# Swapping side chains on a minibinder against NreB

The target is the oxygen sensor histidine kinase NreB from Streptosporangiaceae, possibly a single domain of it. The site is a mostly helical surface with both nonpolar and charged side chains.

Target sequence: MKQSEEWAALIEELEAQRAEVARLSAERGVLAERERLAGEIHDTLAQGFTSIIMLIQAAEAQTDPARHLRLAVQTARENLAEARALVAALGSAPLDGSALDGALVRLAGRLRQESETAAAFTLHGESRPLTPPTEVVLIRAAQEALANVRKHAAAGRVDVSVTYGPRTVTLEVRDDGRGFDPSATGGYGLRAIRSRVEQAGGWMRVRSSPGEGTTLTFEVTE

Starting binder, 90 residues: SSLAEQLENNPDETFEEFRDFLVEELGDEEKADEIIDKMREINENEDPEEVVDLADEIFDIAEEIIDEHPITAAMITVHVKVLIFLFMRR

Predicted complex (target, then binder):
């Protein structure tokens, strides 16, 4: 009872915040370089508030508490992953490349610090600026790939590489871990990221077999 | 007024209100204080690398609680996004 009333008040606050985010988006400034990443953050704020409102409303329905909790956790995890990717794109100062390169260096570094897996980053070709949507989707792909290494691979080593072609950017995450059978659906949890990469006009490929490690390849045309 | 306006114009009050929310939801004053202290540092910082590091530390805390407190974790995430948006505007 008390929790339900408090959540109703929270929904009203979140709806007001969502409406204000929509208003601010229409009033957004003009300078392209500084605003490109700020614009991407702003565009996702309304979605974030909408997600929270929907989770609270579903909780009030009370028709399947376990399913509601799973949905809430899944939604919160997707929102958190998006926020991490946006912040990672803010990255190191881009003296000589794209925000993607810096983000990948940092992700590999964090894996080294938080696990016993050796991690290396390699750049091929000439780094160049990318649009924020391309940076974000590839950073999310790397985050998901490295999370799978941490959770599932039991790998001694992972190699993260990015290759800049004339019209393509290719991300590859290769580990020497246990591998899996890609024909067994439900493994590795890659369906969401495959869909996001394909929506960006790219593709994803998995090469894995039990005992032989895993290679994930993501490519976007830009 | 919006969260962004509240954080720009009345940061101390806005952070205290969110701190009270976090204490109530998590039952852990130390964790709430840690989150709020890092958010205040983001709001005052001019170095993008330090802002990114602070945001990542807050996201690590959100990850720790997300299975038991998914709505609270989502609220933390949105607050960090607003703080980063304000940073990019400065």
């Amino acid at each position: 009872m008390k929790q339900s009333e408090e959540w109703a008040a929270l929904i009203e606050e979140l709806e007001a915040q969502r409406a204000e985010v929509a208003r601010l988006s229409a009033e957004r400034g003009v300078l392209a370089e500084r605003e490109r990443l700020a614009g991407e953050i702003h565009d996702t704020l309304a979605q974030g508030f909408t997600s929270i409102i929907m989770l609270i409303q579903a909780a009030e329905a009370q028709t399947d508490p376990a399913r509601h909790l799973r949905l809430a956790v899944q939604t919160a995890r997707e929102n958190l992953a998006e926020a991490r990717a946006l912040v990672a794109a803010l990255g190191s100062a881009p003296l000589d490349g794209s925000a993607l390169d810096g983000a990948l260096v940092r992700l590999a570094g964090r894996l080294r610090q938080e696990s016993e897996t050796a991690a290396a980053f390699t750049l091929h070709g000439e780094s160049r600026p990318l649009t924020p949507p391309t940076e974000v989707v590839l950073i999310r792909a790397a985050q998901e790939a490295l999370a799978n290494v941490r959770k599932h691979a039991a790998a001694g080593r992972v190699d993260v590489s990015v290759t800049y072609g004339p019209r393509t950017v290719t991300l590859e995450v290769r580990d020497d871990g246990r591998g899996f059978d890609p024909s067994a659906t439900g493994g590795y949890g890659l369906r969401a990221i495959r869909s996001r990469v394909e929506q960006a006009g790219g593709w994803m490929r998995v090469r894995s077999s039990p005992g032989e490690g895993t290679t994930l390849t993501f490519e976007v045309t830009e | 007024s919006s969260l962004a306006e509240q954080l720009e114009n009345n940061p101390d009050e806005t952070f205290e209100e969110f701190r009270d929310f976090l204490v109530e939801e998590l039952g852990d004053e130390e964790k709430a204080d840690e989150i709020i202290d890092k958010m205040r540092e983001i709001n005052e910082n001019e170095d993008p690398e330090e802002v990114v590091d602070l945001a990542d530390e807050i996201f690590d805390i959100a990850e720790e609680i997300i299975d038991e407190h998914p709505i609270t974790a989502a609220m933390i995430t949105v607050h960090v996004k607003v703080l980063i948006f304000l940073f990019m505007r400065r």

All structures and outcomes here are computed, and none has been tested experimentally. Each round makes several swaps in the parent, the best binder so far. Residues belong to the binder unless marked as the target's.

## Round 1: E to R at position 5, D to L at 60, D to S at 67, T to S at 77

Q: E5 lies near the target's like-charged E20, and T77 grazes the target. D60 forms salt bridges with target R84 and R110, and D67 with target R77. Are these swaps predicted to harm binding?

A: Yes, severely, and the parent stays. No reliable complex emerges. Removing acids that pair with arginines is a plausible cause.

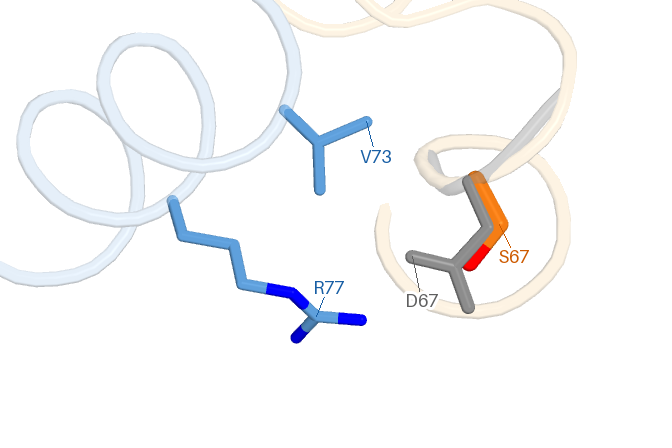
D to S at position 67 near target V73 and R77, overlaid on the parent's pose, with the old side chain gray, the new orange and target residues blue. The close-ups each come from a single predicted structure, whose polar contacts are dashed; only those that persist from model to model count as bonds in the text.

## Round 2: P to G at position 70, A to S at 74, M to Q at 75

Q: P70 rests against target L69, A72 and V73, A74 against target I52, and M75 against target L10, L14 and I52. How does the modelled interaction change?

A: It is greatly diminished, and the binder cannot be placed with confidence. All three swaps reduce nonpolar character, which probably suits this greasy patch poorly.

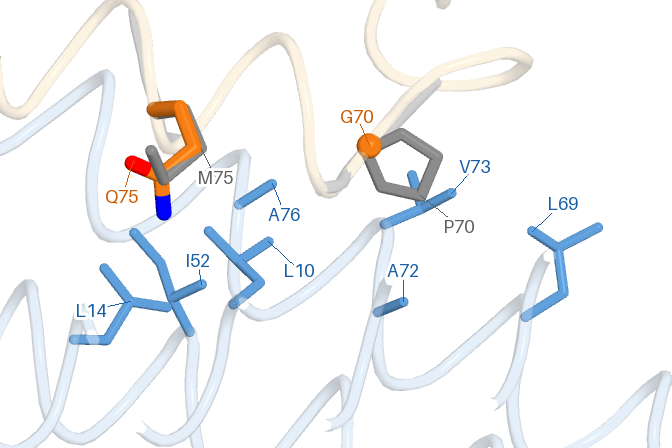
P to G at position 70 and M to Q at 75, overlaid on the parent's pose, near target L10, I52 and V73.

## Round 3: S to Y at position 2, P to M at 70, T to S at 77, I to Y at 84

Q: S2 touches target E20 and P70 sits by target V73, while T77 and I84 only brush the target. Is the variant predicted to bind more tightly or more loosely?

A: Far more loosely, with no dependable pose. Proline's rigid ring may matter at the start of the binder's last helix, though any of the swaps could be responsible.

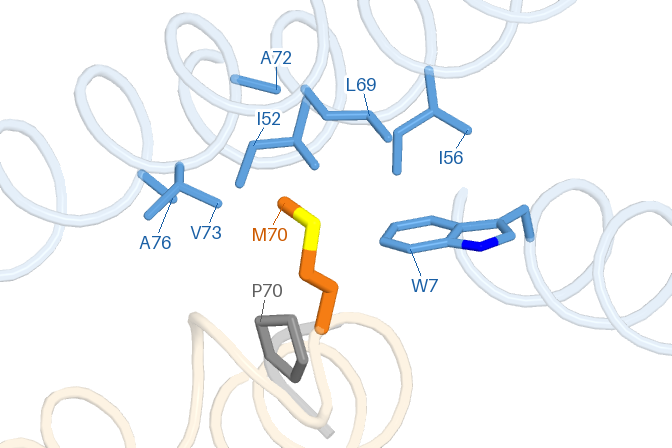
P to M at position 70 near target L69, A72 and V73.

## Round 4: V to E at position 52, K to R at 81, F to Q at 85, M to F at 88

Q: V52 meets target V87, L90 and G91, and K81 hydrogen-bonds to target T44. F85 touches target H42, and M88 target A38 and L90. Does predicted binding go down?

A: No, it stays about level, and the parent is kept. The pose shifts, E52 pairs with target R106, and R81 lies along target I41, H42 and L45 without the T44 bonds. Q85 makes little contact, and F88 keeps target L90. Gains and losses may cancel.

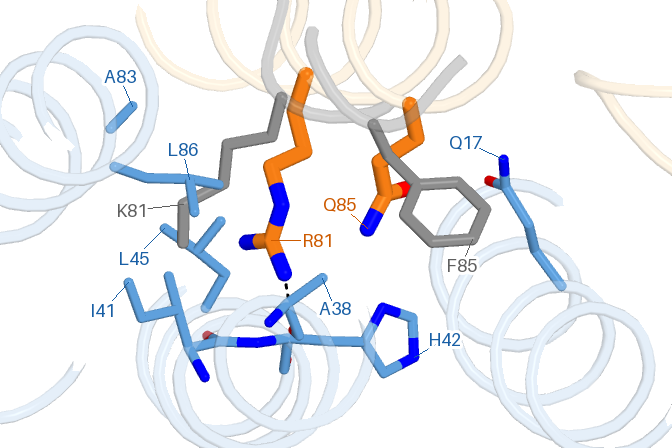
K to R at position 81 and F to Q at 85 near target A38, H42 and L45.

## Round 5: F to Y at position 59, I to N at 66, M to W at 75, M to N at 88

Q: F59 nestles among target L80, A83, R84 and V87, and I66 against target A76 and R77. M75 reaches target I52, and M88 target L90. Do the swaps strengthen or weaken the modelled complex?

A: They weaken it greatly, leaving no trustworthy pose. The asparagines put polar groups at nonpolar contacts, and tryptophan may crowd its neighbours.

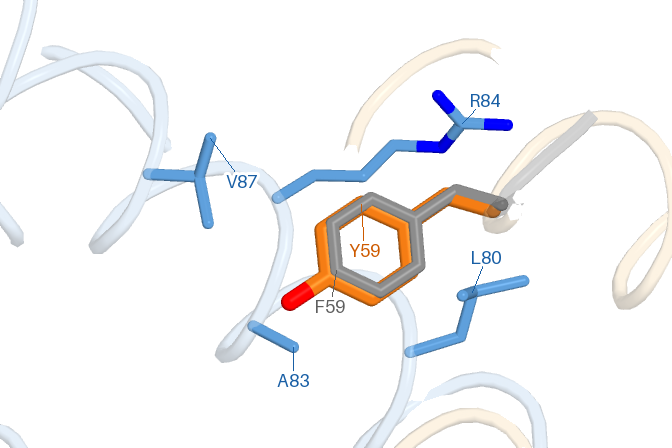
F to Y at position 59, overlaid on the parent's pose, near target L80, R84 and V87.

## Round 6: V to D at position 52, I to F at 66, M to V at 75, F to A at 87

Q: V52 and F87 both touch target L90, I66 meets target A76, and M75 target I52. Are the swaps predicted to be deleterious?

A: Yes, strongly, and the binder's placement is uncertain. Shorter side chains at 75 and 87 may leave the target's nonpolar surface uncovered.

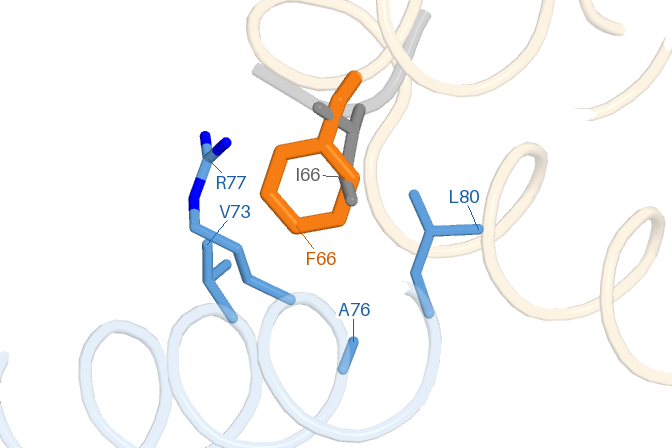
I to F at position 66 near target V73, A76 and R77.

## Round 7: L to F at position 3, E to I at 5, A to F at 55, I to V at 66

Q: L3 contacts target Q17, and E5 is near target E20. A55 touches target V87, and I66 target A76 and R77. What happens to the computed interaction?

A: It is essentially unaltered, so the parent stays. F3, F55 and V66 keep those neighbours, and I5 touches target E20 without charge repulsion. Losses elsewhere, including a hydrogen bond from K81 to target T44, may offset any benefit.

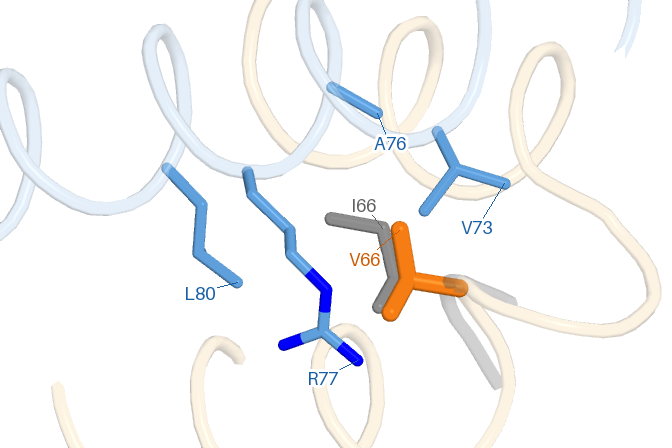
I to V at position 66 near target A76 and R77.

## Round 8: M to V at position 75, K to Y at 81, R to Q at 89, R to D at 90

Q: M75 meets target L10, L14 and I52, and K81 bonds to target T44. R89 and R90 have no lasting target contact. Should we expect tighter or looser binding?

A: Much looser, and no convincing complex forms. Valine lacks methionine's reach, and a stiff tyrosine may fit badly where a flexible lysine sat.

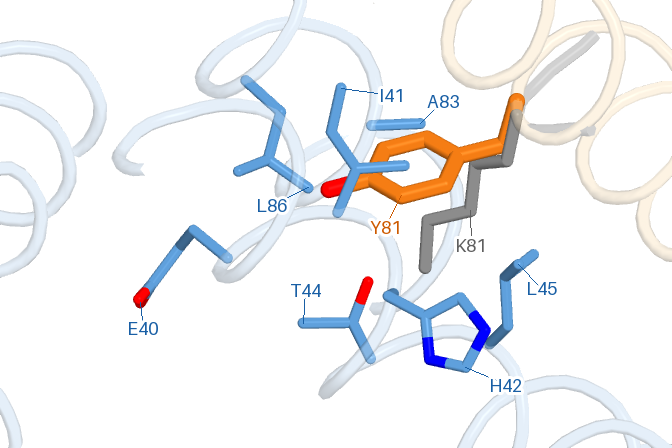
K to Y at position 81, overlaid on the parent's pose, near target T44, L45 and A83.

## Round 9: I to F at position 66, I to T at 71, M to V at 75

Q: I66 lies against target A76 and R77, I71 against target W7 and I56, and M75 against target L10, L14 and I52. Does predicted binding drop?

A: Yes, it drops, and the pose shifts. F66 adds target V73, but T71 trades its nonpolar partners for target E6, and V75 only skims target L10. E63 also loses its salt bridge to target R77. Thinner nonpolar contact is a likely reason.

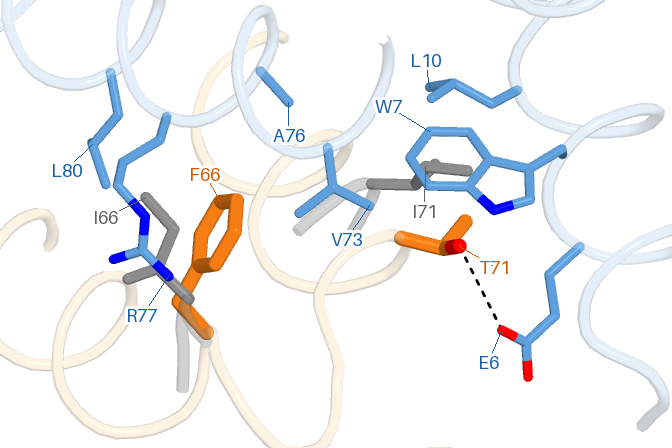
I to F at position 66 and I to T at 71 near target E6, W7, V73 and R77.

## Round 10: D to F at position 56, V to Q at 78, M to L at 88

Q: D56 pairs with target R84, R106 and R110. V78 touches target G48, F49 and I52, and M88 target A38 and L90. Is the modelled complex strengthened or weakened?

A: It is strengthened, and this variant becomes the parent. F56 gives up the salt bridges to lie against target R84, V87 and A88. Q78 keeps valine's neighbours and hydrogen-bonds to the backbone of target L45, while L88 adds target R34 and L37. Broader packing and the new bond probably help, though no swap is tested alone.

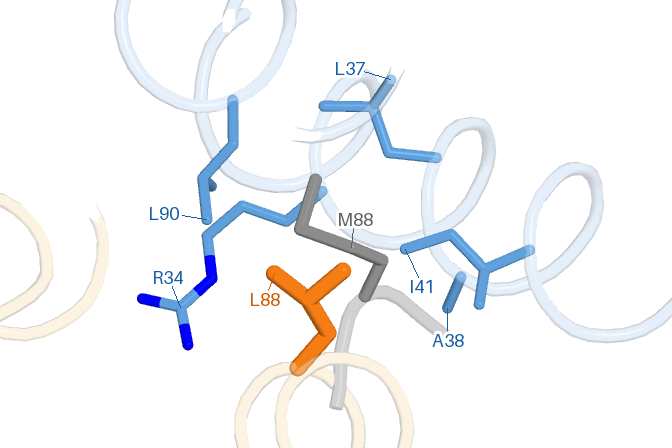
M to L at position 88 near target R34, L37, A38 and L90.

## Round 11: L to T at position 3, E to D at 50, F to H at 59, D to N at 67

Q: L3 now touches target F49, and E50 has no stable partner. F59 covers target L80 and V87, and D67 pairs with target R77. Are the swaps expected to harm binding?

A: Yes, and they are dropped. T3 scarcely reaches target F49, H59 loses target V87, and N67 holds target R77 by a hydrogen bond instead of a salt bridge. Each could contribute, while D50 stays out of contact.

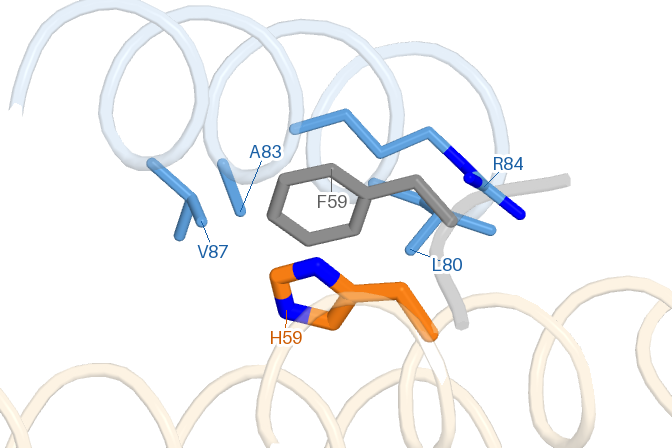
F to H at position 59 near target L80, A83, R84 and V87.

## Round 12: L to M at position 3, F to I at 56, F to W at 59, E to P at 63

Q: L3 meets target F49, and F56 and F59 share target R84 and V87. E63 pairs with target R77, R84 and R196. How is the predicted interaction altered?

A: It is sharply diminished, with no credible pose. Proline removes the charge and probably distorts the helix, and reshaping both phenylalanines may compound this.

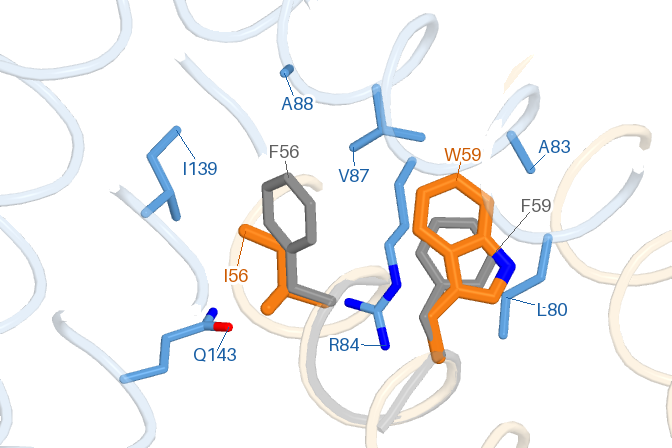
F to W at position 59 and F to I at 56, overlaid on the parent's pose, near target R84, V87 and A88.

## Round 13: F to Y at position 59, F to H at 85, F to I at 87

Q: F59 lies against target L80, A83, R84 and V87, and F85 against target A38, H42 and L45. F87 grazes target R34. Is modelled binding tighter or looser?

A: Looser, so the parent stands. Y59 keeps the same contacts, H85 exchanges target A38 for I41, and I87 gains a backbone hydrogen bond to target R34. K81 loses its bond to the backbone of target T44, but the contacts do not clearly explain the decline.

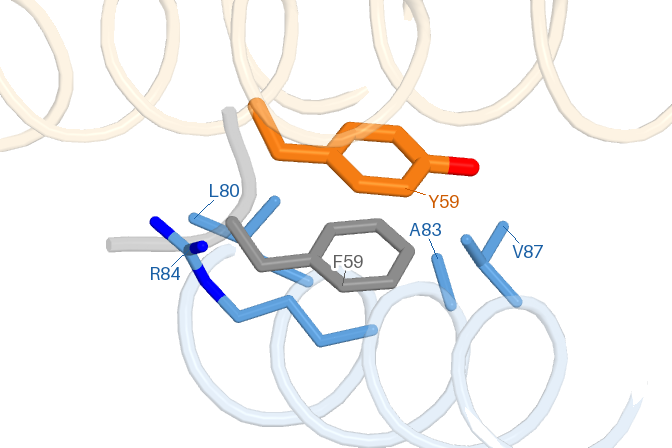
F to Y at position 59 near target L80, A83, R84 and V87.

## Round 14: F to Y at position 56, E to D at 57, P to W at 70

Q: F56 touches target R84, V87 and A88, E57 pairs with target R110, and P70 meets target L69, A72 and V73. Does computed binding go down?

A: Yes, a long way, and the pose is unresolved. Tryptophan is the most drastic change, and the glycine and methionine variants at 70 fared similarly, suggesting a preference for proline.

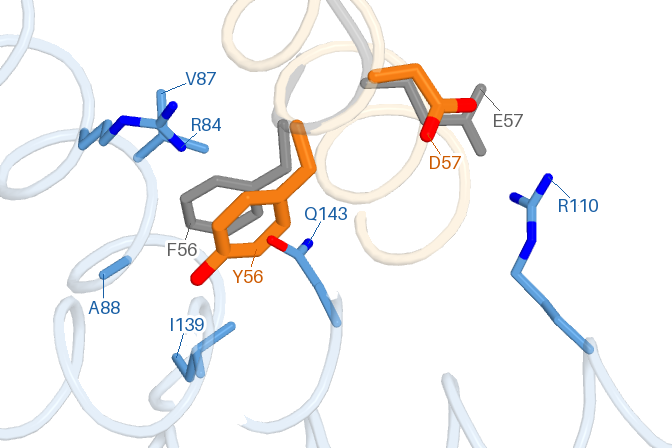
F to Y at position 56 and E to D at 57, overlaid on the parent's pose, near target R84, V87 and R110.

## Round 15: E to D at position 49, A to L at 74, T to I at 77, I to V at 84

Q: E49 touches target R106, A74 target I52, T77 target L80, and I84 target I41. Do the swaps strengthen or weaken the predicted complex?

A: They strengthen it, and all are kept. D49 hydrogen-bonds to target S92, and L74 extends to target A76 and N79 while retaining I52. I77 and V84 keep their partners, and P48 and V51 gain target L90. Fuller nonpolar packing and the new bonds plausibly share the credit.

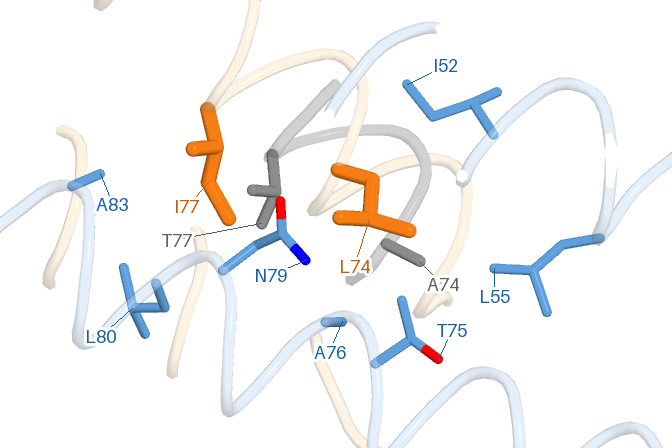
A to L at position 74 and T to I at 77 near target I52, A76, N79 and L80.

## What the target wants from a binder

The best design combines the swaps of rounds 10 and 15. It has a confidently modelled interface and is predicted to bind far better than the start.

Final sequence: SSLAEQLENNPDETFEEFRDFLVEELGDEEKADEIIDKMREINENEDPDEVVDLAFEIFDIAEEIIDEHPITALMIIQHVKVLVFLFLRR

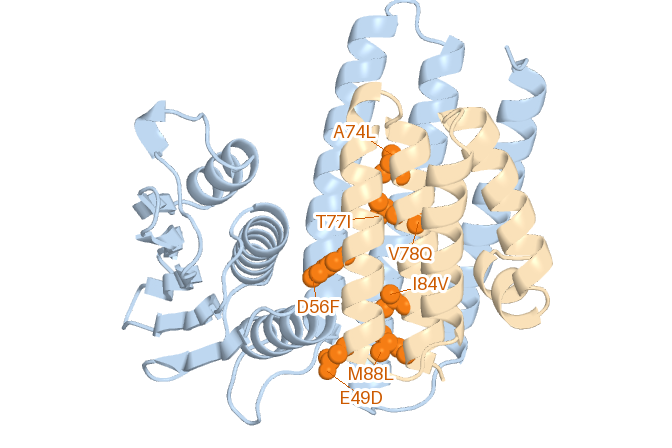
The final complex, with the target pale blue, the binder pale orange and side chains that differ from the start as orange spheres.

The predictions favor two binder helices with largely nonpolar faces. One sets F56 and F59 against the target's L80 to A88 stretch, with acidic D60, E63 and D67 pairing with target R84 and R77. The other places P70 by target V73, L74 and M75 on target I52, I77 on target L80, and F85 and L88 around target A38. Polar side chains fit where they find partners: Q78 with the backbone of target L45, K81 with target T44, and D49 with target S92.

The predictions disfavor every variant that replaces F59, P70 or M75, or removes the acid at 60, 63 or 67. Those swaps always come with others, so their individual costs remain inferred, but these residues are the ones to be most wary of changing.